# A helical minibinder on translation initiation factor IF-3

The surface that the binder covers on translation initiation factor IF-3 takes in several strands, the loops around them and part of a neighboring helix. This IF-3 comes from a candidate division WWE3 bacterium, and the sequence shown may be one domain of it.

Target sequence: MGKTKYYPVNEKISADEMRIIDDTGENQGVMSRDDALALAKRKELDLVVVAENAKPPVARMLEFRHFLRQQKDQERKAQRKSKQDIKQLRFGPNIADHDLNVRIKRAERFIDDGDKVKFTVQFRGRMITHKDVGRDKLHQIIEALGEKIDVEKDIWMEGSQMMLIIRPK

The binder has 63 residues, arranged as a short N-terminal loop and two helices.

Starting binder sequence: ERKLSEVQFFVALEAHQIWLASYLRKIEEQGENSGQFRRDAAQTRENIAALRARYAKQKRAEQ

Backbone model:
Amino acid sequence: MGKTKYYPVNEKISADEMRIIDDTGENQGVMSRDDALALAKRKELDLVVVAENAKPPVARMLEFRHFLRQQKDQERKAQRKSKQDIKQLRFGPNIADHDLNVRIKRAERFIDDGDKVKFTVQFRGRMITHKDVGRDKLHQIIEALGEKIDVEKDIWMEGSQMMLIIRPK
Amino acid sequence: ERKLSEVQFFVALEAHQIWLASYLRKIEEQGENSGQFRRDAAQTRENIAALRARYAKQKRAEQ
Repeated sequence: MGKTKYYPVNEKISADEMRIIDDTGENQGVMSRDDALALAKRKELDLVVVAENAKPPVARMLEFRHFLRQQKDQERKAQRKSKQDIKQLRFGPNIADHDLNVRIKRAERFIDDGDKVKFTVQFRGRMITHKDVGRDKLHQIIEALGEKIDVEKDIWMEGSQMMLIIRPK
Repeated sequence: ERKLSEVQFFVALEAHQIWLASYLRKIEEQGENSGQFRRDAAQTRENIAALRARYAKQKRAEQ
């Protein structure tokens, strides 16, 4: 089985006491493990620790199989949304400084909105022999955006295109 | 510590926020008699800060 993050559930819970959120979403206070298990059993629900590193840990009462299915579905949707939120900006290696600054400003706005940005330097004809020009432009972009960004995928080539992916810090 | 997915992080965060909201309501209702609830809210804020710090460190450490 690949690593699906298991939540401690029912008898596998080791904490002596925990904060309880019931099946309606209301807090039920701090309970001993045994009291929380008894309450969950009476409601025919599972007791699931959702924040195990907290003091005390936090547990919810819910139907565990349904919870796991919802978690998997949400993780799949989050992964798809993240890929769909990559904004693309394209330019040639000989882009003028003014036009490069326009791309930088647009990228900054995307970064401020929480999006990832993929830059593509498109080489045409003889310009493929001047890859250093494209690389220098991408480095200028990284430097201009500075502490606002992390480099997600460092500069690479695919055919006649040089690419860079950045994300909000 | 176990790695957290983004969904698992938000599940844990939501749980803490439910508790924080409850304590804040009790502080407002009880005023100067709210010392216990103020300590509980402070602890909950610390739990949230620790969760956020753990997740941020995790994201920096890989990928």

All structures and changes in binding described here come from computer prediction, and none is measured in a laboratory. Each step makes one or more substitutions in the reference, the best binder so far, and is judged against it. The first reference is the starting design, which cannot be placed on the target with confidence.

## The binder's two helices

Step 1 changes arginine 54 to alanine in the second helix, and predicted binding is weaker. A long, positive side chain shrinks to a methyl group, but neither version has a reliable position on the target, so contacts cannot explain the result.

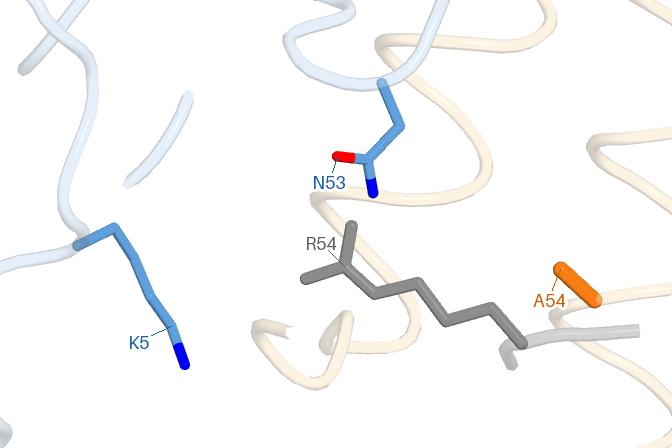
Arginine 54 to alanine near the target's Lys5 and Asn53, with the old side chain in gray, the new one in orange and target residues in blue. These views use one predicted model apiece and draw its polar contacts as dashes; the discussion ignores those that don't recur across predictions.

Step 2 changes arginine 54 to tyrosine, which is computed to be unfavorable. The binding mode remains uncertain. Both replacements remove a positive charge, which may matter, although no interaction can be assigned to it.

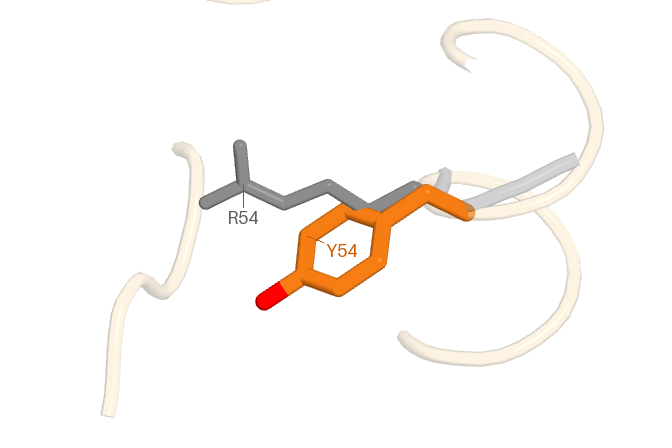
Arginine 54 to tyrosine, with the old binder laid onto the new pose and no target residue close enough to draw.

Step 3 pairs tyrosine 23 to arginine, in the first helix, with asparagine 47 to leucine, in the second. Predicted binding is weaker. One substitution adds charge and the other hydrophobic surface, but their effects cannot be separated, and there is still no trustworthy interface to inspect.

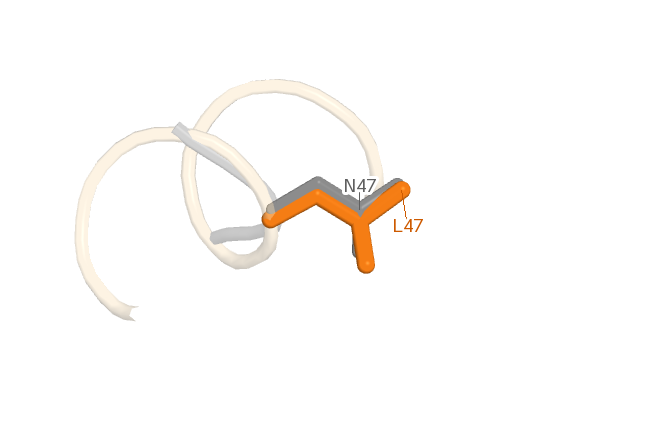
Asparagine 47 to leucine, with the old binder laid onto the new pose and no target residue in drawing range.

In step 4, glutamate 29 to arginine in the first helix makes predicted binding much stronger. The binder now takes up a well-defined position, yet its Arg29 only grazes the target's Glu26. Such slight contact hardly explains so large a gain. Plausibly, reversing the charge eases the approach to this acidic target loop. The Arg29 design becomes the reference.

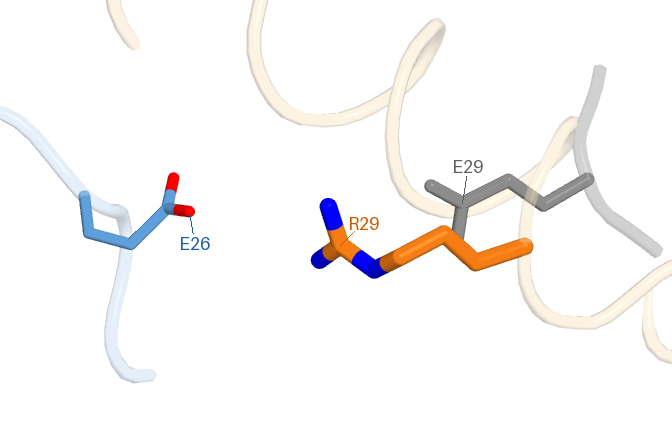
Glutamate 29 to arginine beside the target's Glu26, with the old binder laid onto the new pose.

## The first helix and the N-terminal loop

Step 5 changes tryptophan 19 to tyrosine in the first helix, and predicted binding is much weaker. The tryptophan lies against the target's Arg19, Ile20, Asn27 and Gly29. The tyrosine keeps most of this packing, reaches the target's Ile21 and Val58, and hydrogen bonds to its Asn27 and to the backbone of its Ile20 and Gly29. The binder's Tyr23 also gains a hydrogen bond to the target's Arg19.

Farther along, however, the binder's Arg25 loses a salt bridge to the target's Glu26, and the binder's Lys26 loses a hydrogen bond to the target's Asn27. In this setting, the local gains may come at the expense of the fit elsewhere.

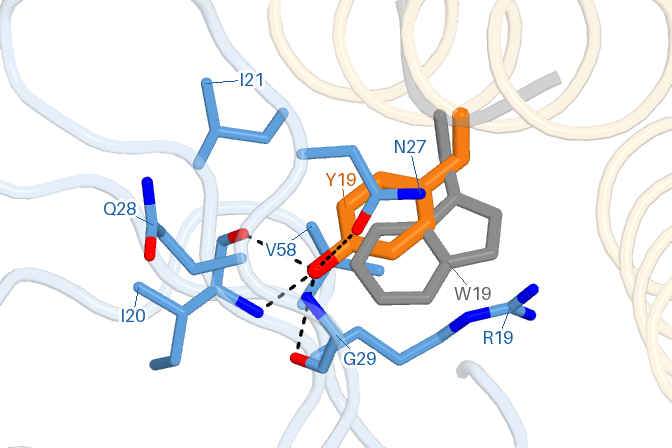
Tryptophan 19 to tyrosine among the target's Arg19, Ile20, Ile21, Asn27, Gly29 and Val58.

Step 6 combines glutamate 1 to leucine with valine 7 to glutamine, a pair computed to be strongly unfavorable. In the reference, the binder's Glu1 brushes the target's Asn53, while its Val7, early in the first helix, packs against Gln74 and Glu75 of the target helix. The variant has no dependable placement. Losing the compact valine is a reasonable suspect, but neither substitution is tested alone.

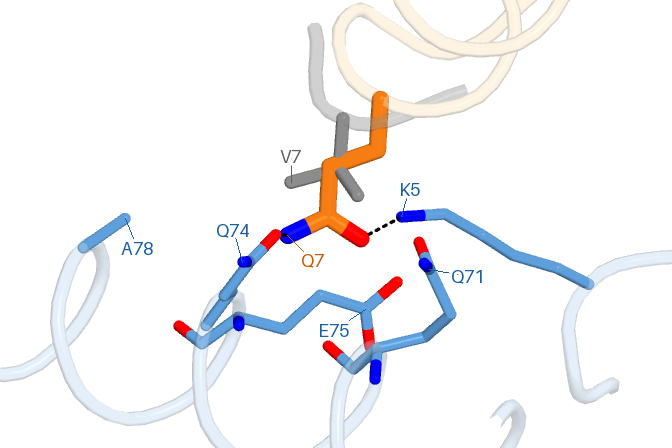
Valine 7 to glutamine near the target's Gln71, Gln74 and Glu75.

With histidine 16 to methionine in step 7, predicted binding is far weaker. The histidine, in the first helix, makes only light contact with the target's Ala51, Ala54 and Val58. Methionine might seem suited to these nonpolar neighbors, yet the binder's position becomes uncertain. The contacts do not explain why.

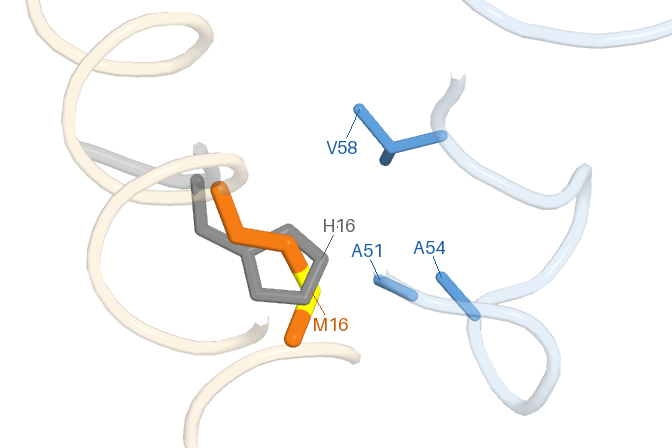
Histidine 16 to methionine beside the target's Ala51, Ala54 and Val58.

Step 8 changes glutamate 1 to alanine and glutamate 14 to arginine, and the pair is computed to be unfavorable. The binder's Ala1 has no persistent partner, though the glutamate had little contact to lose. In the first helix, Glu14 forms a salt bridge with the target's Arg60, whereas Arg14 sets one positive charge beside another. Repulsion is the likely cost, although this step does not isolate it.

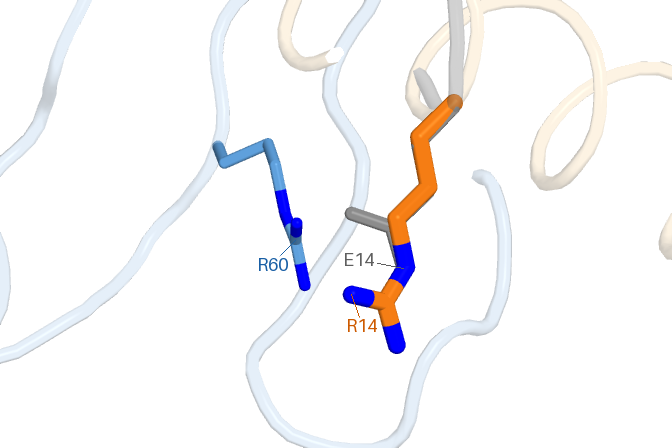
Glutamate 14 to arginine next to the target's Arg60.

Predicted binding is much weaker after step 9, leucine 4 to phenylalanine. The leucine, in the N-terminal loop, rests on the target's Tyr6, and with phenylalanine the complex is no longer well defined. Aromatic rings can pack well together, but perhaps this site cannot accommodate a larger, stiffer side chain.

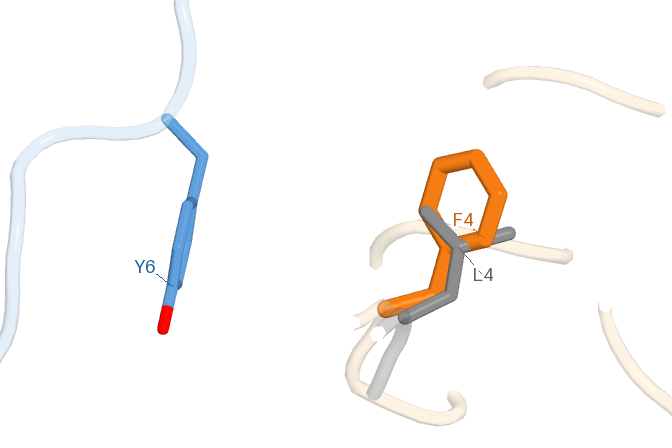
Leucine 4 to phenylalanine beside the target's Tyr6.

Step 10, valine 11 to proline, is computed to be highly unfavorable. The valine sits against the target's hydrophobic Val50 and Phe67, and the variant cannot be placed reliably. Proline lacks the backbone amide hydrogen that a helix needs, so it probably distorts the first helix as well as disturbing this packing.

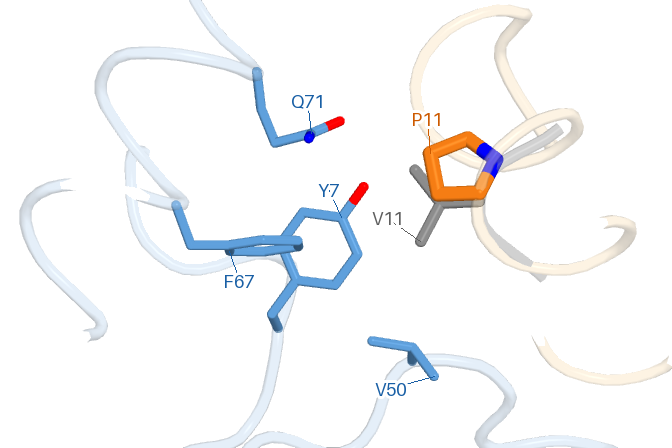
Valine 11 to proline near the target's Val50 and Phe67, with the variant laid onto the earlier pose.

## Around the target's Arg19 and Asn27

Step 11 changes tyrosine 23 to aspartate, and predicted binding is stronger. Both side chains merely skim the target's Asn27, so the visible differences lie elsewhere. The binder's Trp19 now packs against the target's Ile21, and its Asp40 forms a salt bridge with the target's Arg19, while its Lys26 loses the hydrogen bond to the target's Asn27. The smaller residue may let the helices settle more closely. Asp23 joins Arg29 in the new reference.

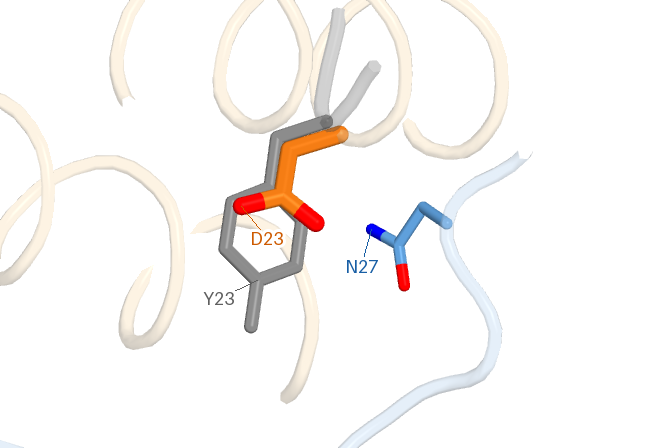
Tyrosine 23 to aspartate beside the target's Asn27.

Step 12 combines tryptophan 19 to tyrosine with asparagine 47 to glycine, and together they are computed to be favorable. The binder's Tyr19 retains the tryptophan's packing on the target's Arg19, Ile20, Ile21, Asn27 and Gly29. It adds a hydrogen bond to that arginine and a backbone hydrogen bond with that asparagine. In the second helix, Gly47 gives up the packing on the target's Ala54 and the hydrogen bond to the target's Lys55 backbone that Asn47 provides.

Other contacts shift too. The binder's Arg2 gains a salt bridge to the target's Glu52, and its His16 and Ile18 pack on the target's Val58 and Gly25, respectively. Its Gln43 leaves the target's Lys55, and its Asp40 loses a backbone hydrogen bond with the target's Arg19.

The same tyrosine is unfavorable in the step 5 prediction, so context evidently matters. The difference could come from Asp23, Gly47 or both. Tyr19 and Gly47 enter the reference together, and neither can take sole credit.

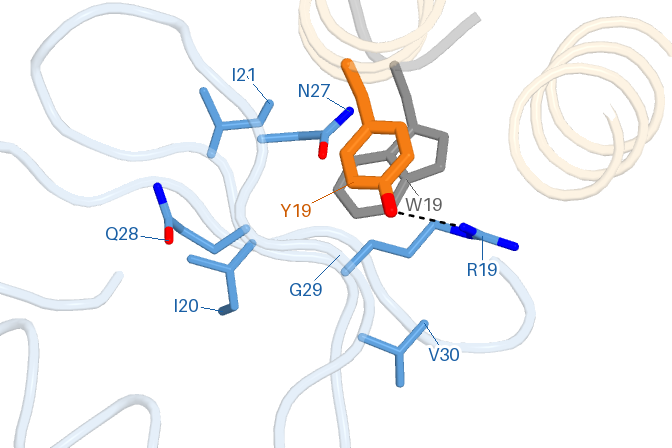
Tryptophan 19 to tyrosine among the target's Arg19, Ile20, Ile21, Asn27 and Gly29.

In step 13, alanine 15 to leucine leaves predicted binding much weaker. The alanine, in the first helix, lightly touches the target's Ile21, Val50 and Val58, and with leucine the binder has no convincing placement. What looks like a hydrophobic gap to fill may have room for little more than a methyl group.

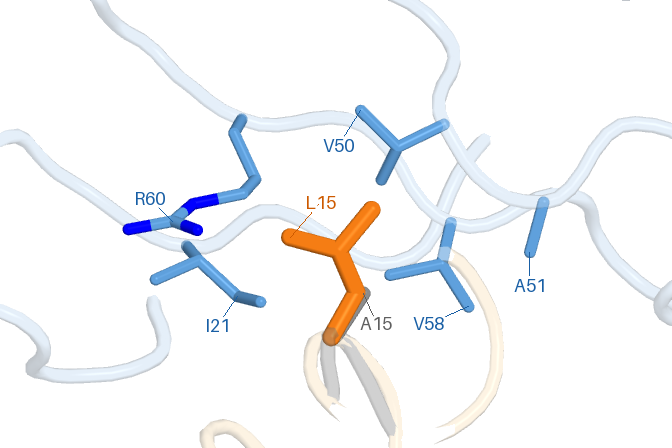
Alanine 15 to leucine near the target's Ile21, Val50 and Val58, with the variant laid onto the earlier pose.

Step 14 changes serine 22 to glycine and is computed to be very unfavorable. The serine fits against the target's Glu26 and Asn27, hydrogen bonding to the glutamate and to the asparagine's backbone. Glycine has no hydroxyl and tends to loosen a helix, either of which could explain why the binding mode becomes uncertain.

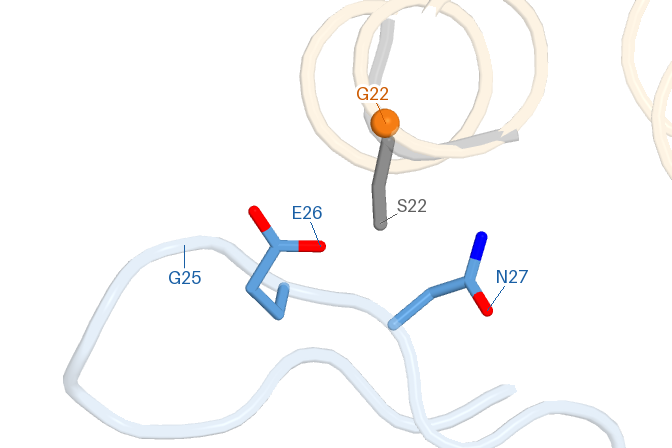
Serine 22 to glycine by the target's Gly25, Glu26 and Asn27, with the variant laid onto the earlier pose.

Aspartate 40 to glutamate, in step 15, gives weaker predicted binding. The aspartate reaches from the second helix to form a salt bridge with the target's Arg19. The longer glutamate only brushes that arginine and the target's Asn27, Gly29 and Val30. The binder's Ser22 gains a hydrogen bond to the target's Asn27, but its Arg2 and His16 stop packing on the target's Tyr6 and Val58. Length appears to matter here as well as charge.

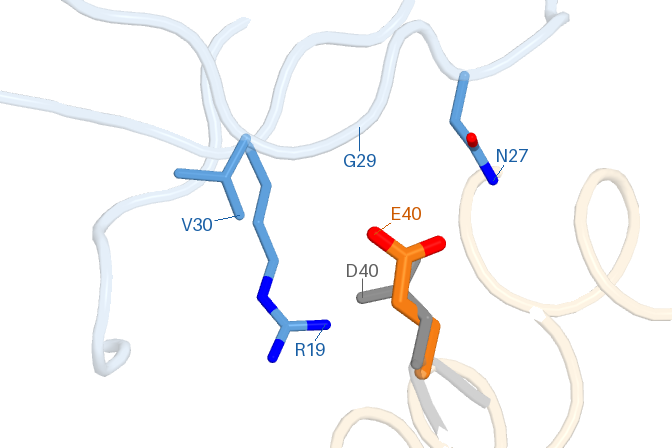
Aspartate 40 to glutamate near the target's Arg19, Asn27, Gly29 and Val30.

## The target's loops

Step 16 changes arginine 2 to tyrosine in the N-terminal loop, which is computed to be unfavorable. The arginine packs on the target's Tyr6 and pairs its charge with the target's Glu52, whereas the tyrosine finds no steady partner. The site seems to suit a long side chain with a positive tip.

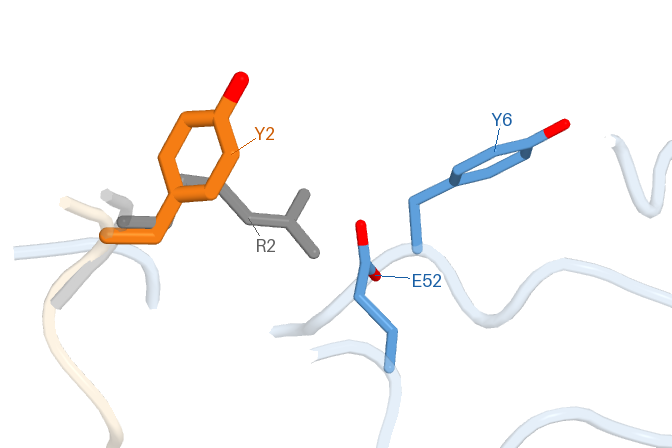
Arginine 2 to tyrosine near the target's Tyr6 and Glu52.

For step 17, isoleucine 18 to tyrosine, predicted binding is far weaker. The isoleucine lies against the target's Ile21 and Gly25, and the variant's position is unreliable. A glycine lets neighbors come close to the target backbone, so a bulky ring may hold the first helix too far away.

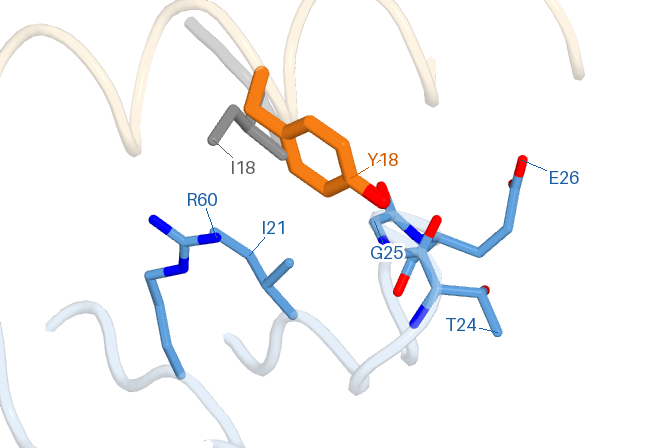
Isoleucine 18 to tyrosine by the target's Ile21, Gly25 and Glu26, with the variant laid onto the earlier pose.

Step 18 changes aspartate 23 to isoleucine, and predicted binding is much weaker. In the current reference, the aspartate hydrogen bonds to the target's Asn27. Isoleucine's side chain cannot do so, and the complex becomes poorly defined. Together with step 11, this suggests a preference for a short, polar residue.

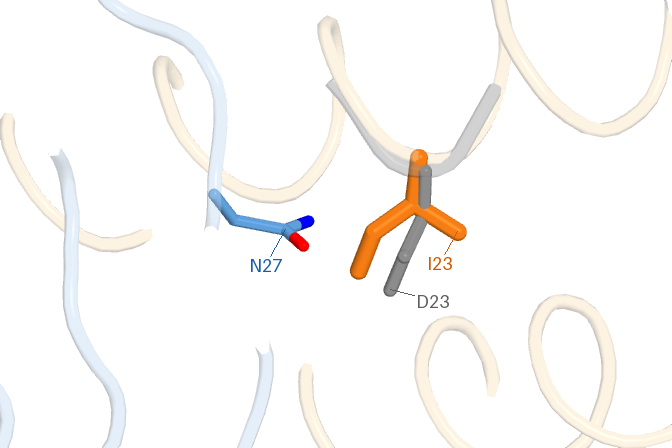
Aspartate 23 to isoleucine beside the target's Asn27, with the variant laid onto the earlier pose.

Step 19 pairs serine 22 to aspartate with aspartate 40 to serine, and the combination is computed to be strongly unfavorable. No reliable binding mode remains. The binder's Asp22 would put a negative charge where serine hydrogen bonds to the target's Glu26, and its Ser40 cannot form the salt bridge to the target's Arg19. Either could contribute.

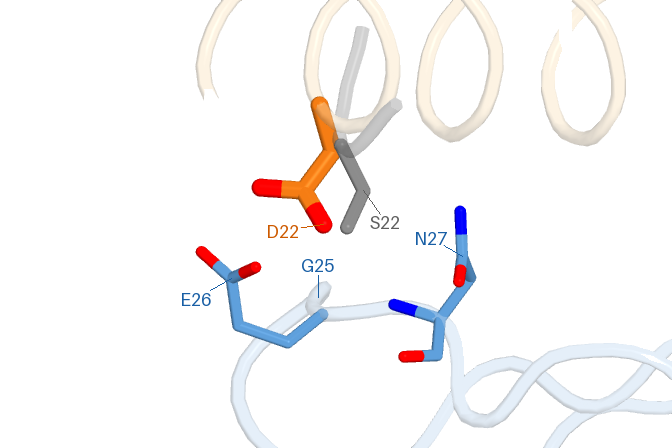
Serine 22 to aspartate by the target's Gly25, Glu26 and Asn27, with the variant laid onto the earlier pose.

## The interface as a whole

The best design is the reference from step 12. It carries tryptophan 19 to tyrosine, tyrosine 23 to aspartate, glutamate 29 to arginine and asparagine 47 to glycine. Its interface is modelled with confidence, and its predicted binding is much stronger than that of the starting design.

Final binder sequence: ERKLSEVQFFVALEAHQIYLASDLRKIERQGENSGQFRRDAAQTREGIAALRARYAKQKRAEQ

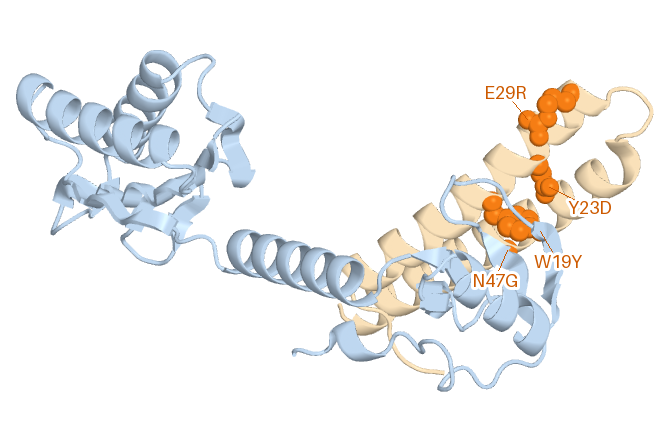
The final complex, with the target in pale blue, the binder in pale orange and the side chains that differ from the start as orange spheres.

The predictions favor an intact first helix that presents compact, nonpolar side chains. The binder's Val7 meets the target helix, Val11 meets the target's Val50 and Phe67, and Ile18 meets the target's Ile21 and Gly25, with a small Ala15 between them. The binder's Leu4 and His16 are also preferred to the replacements tried. Binder position 19 lays an aromatic ring across the target's strands, with tyrosine favored only in the company of Asp23 and Gly47.

At the target's Glu26 and Asn27 loop, the predictions favor short hydrogen-bonding residues at binder positions 22 and 23, followed by the positive Arg25, Lys26 and Arg29. Charges are matched elsewhere too, with the binder's Arg2, Glu14 and Asp40 facing the target's Glu52, Arg60 and Arg19, respectively. The models argue against extra bulk at binder positions 4, 15 and 18, proline at 11, glycine at 22, isoleucine at 23 and a longer acid at 40, and probably against placing like charges across the interface.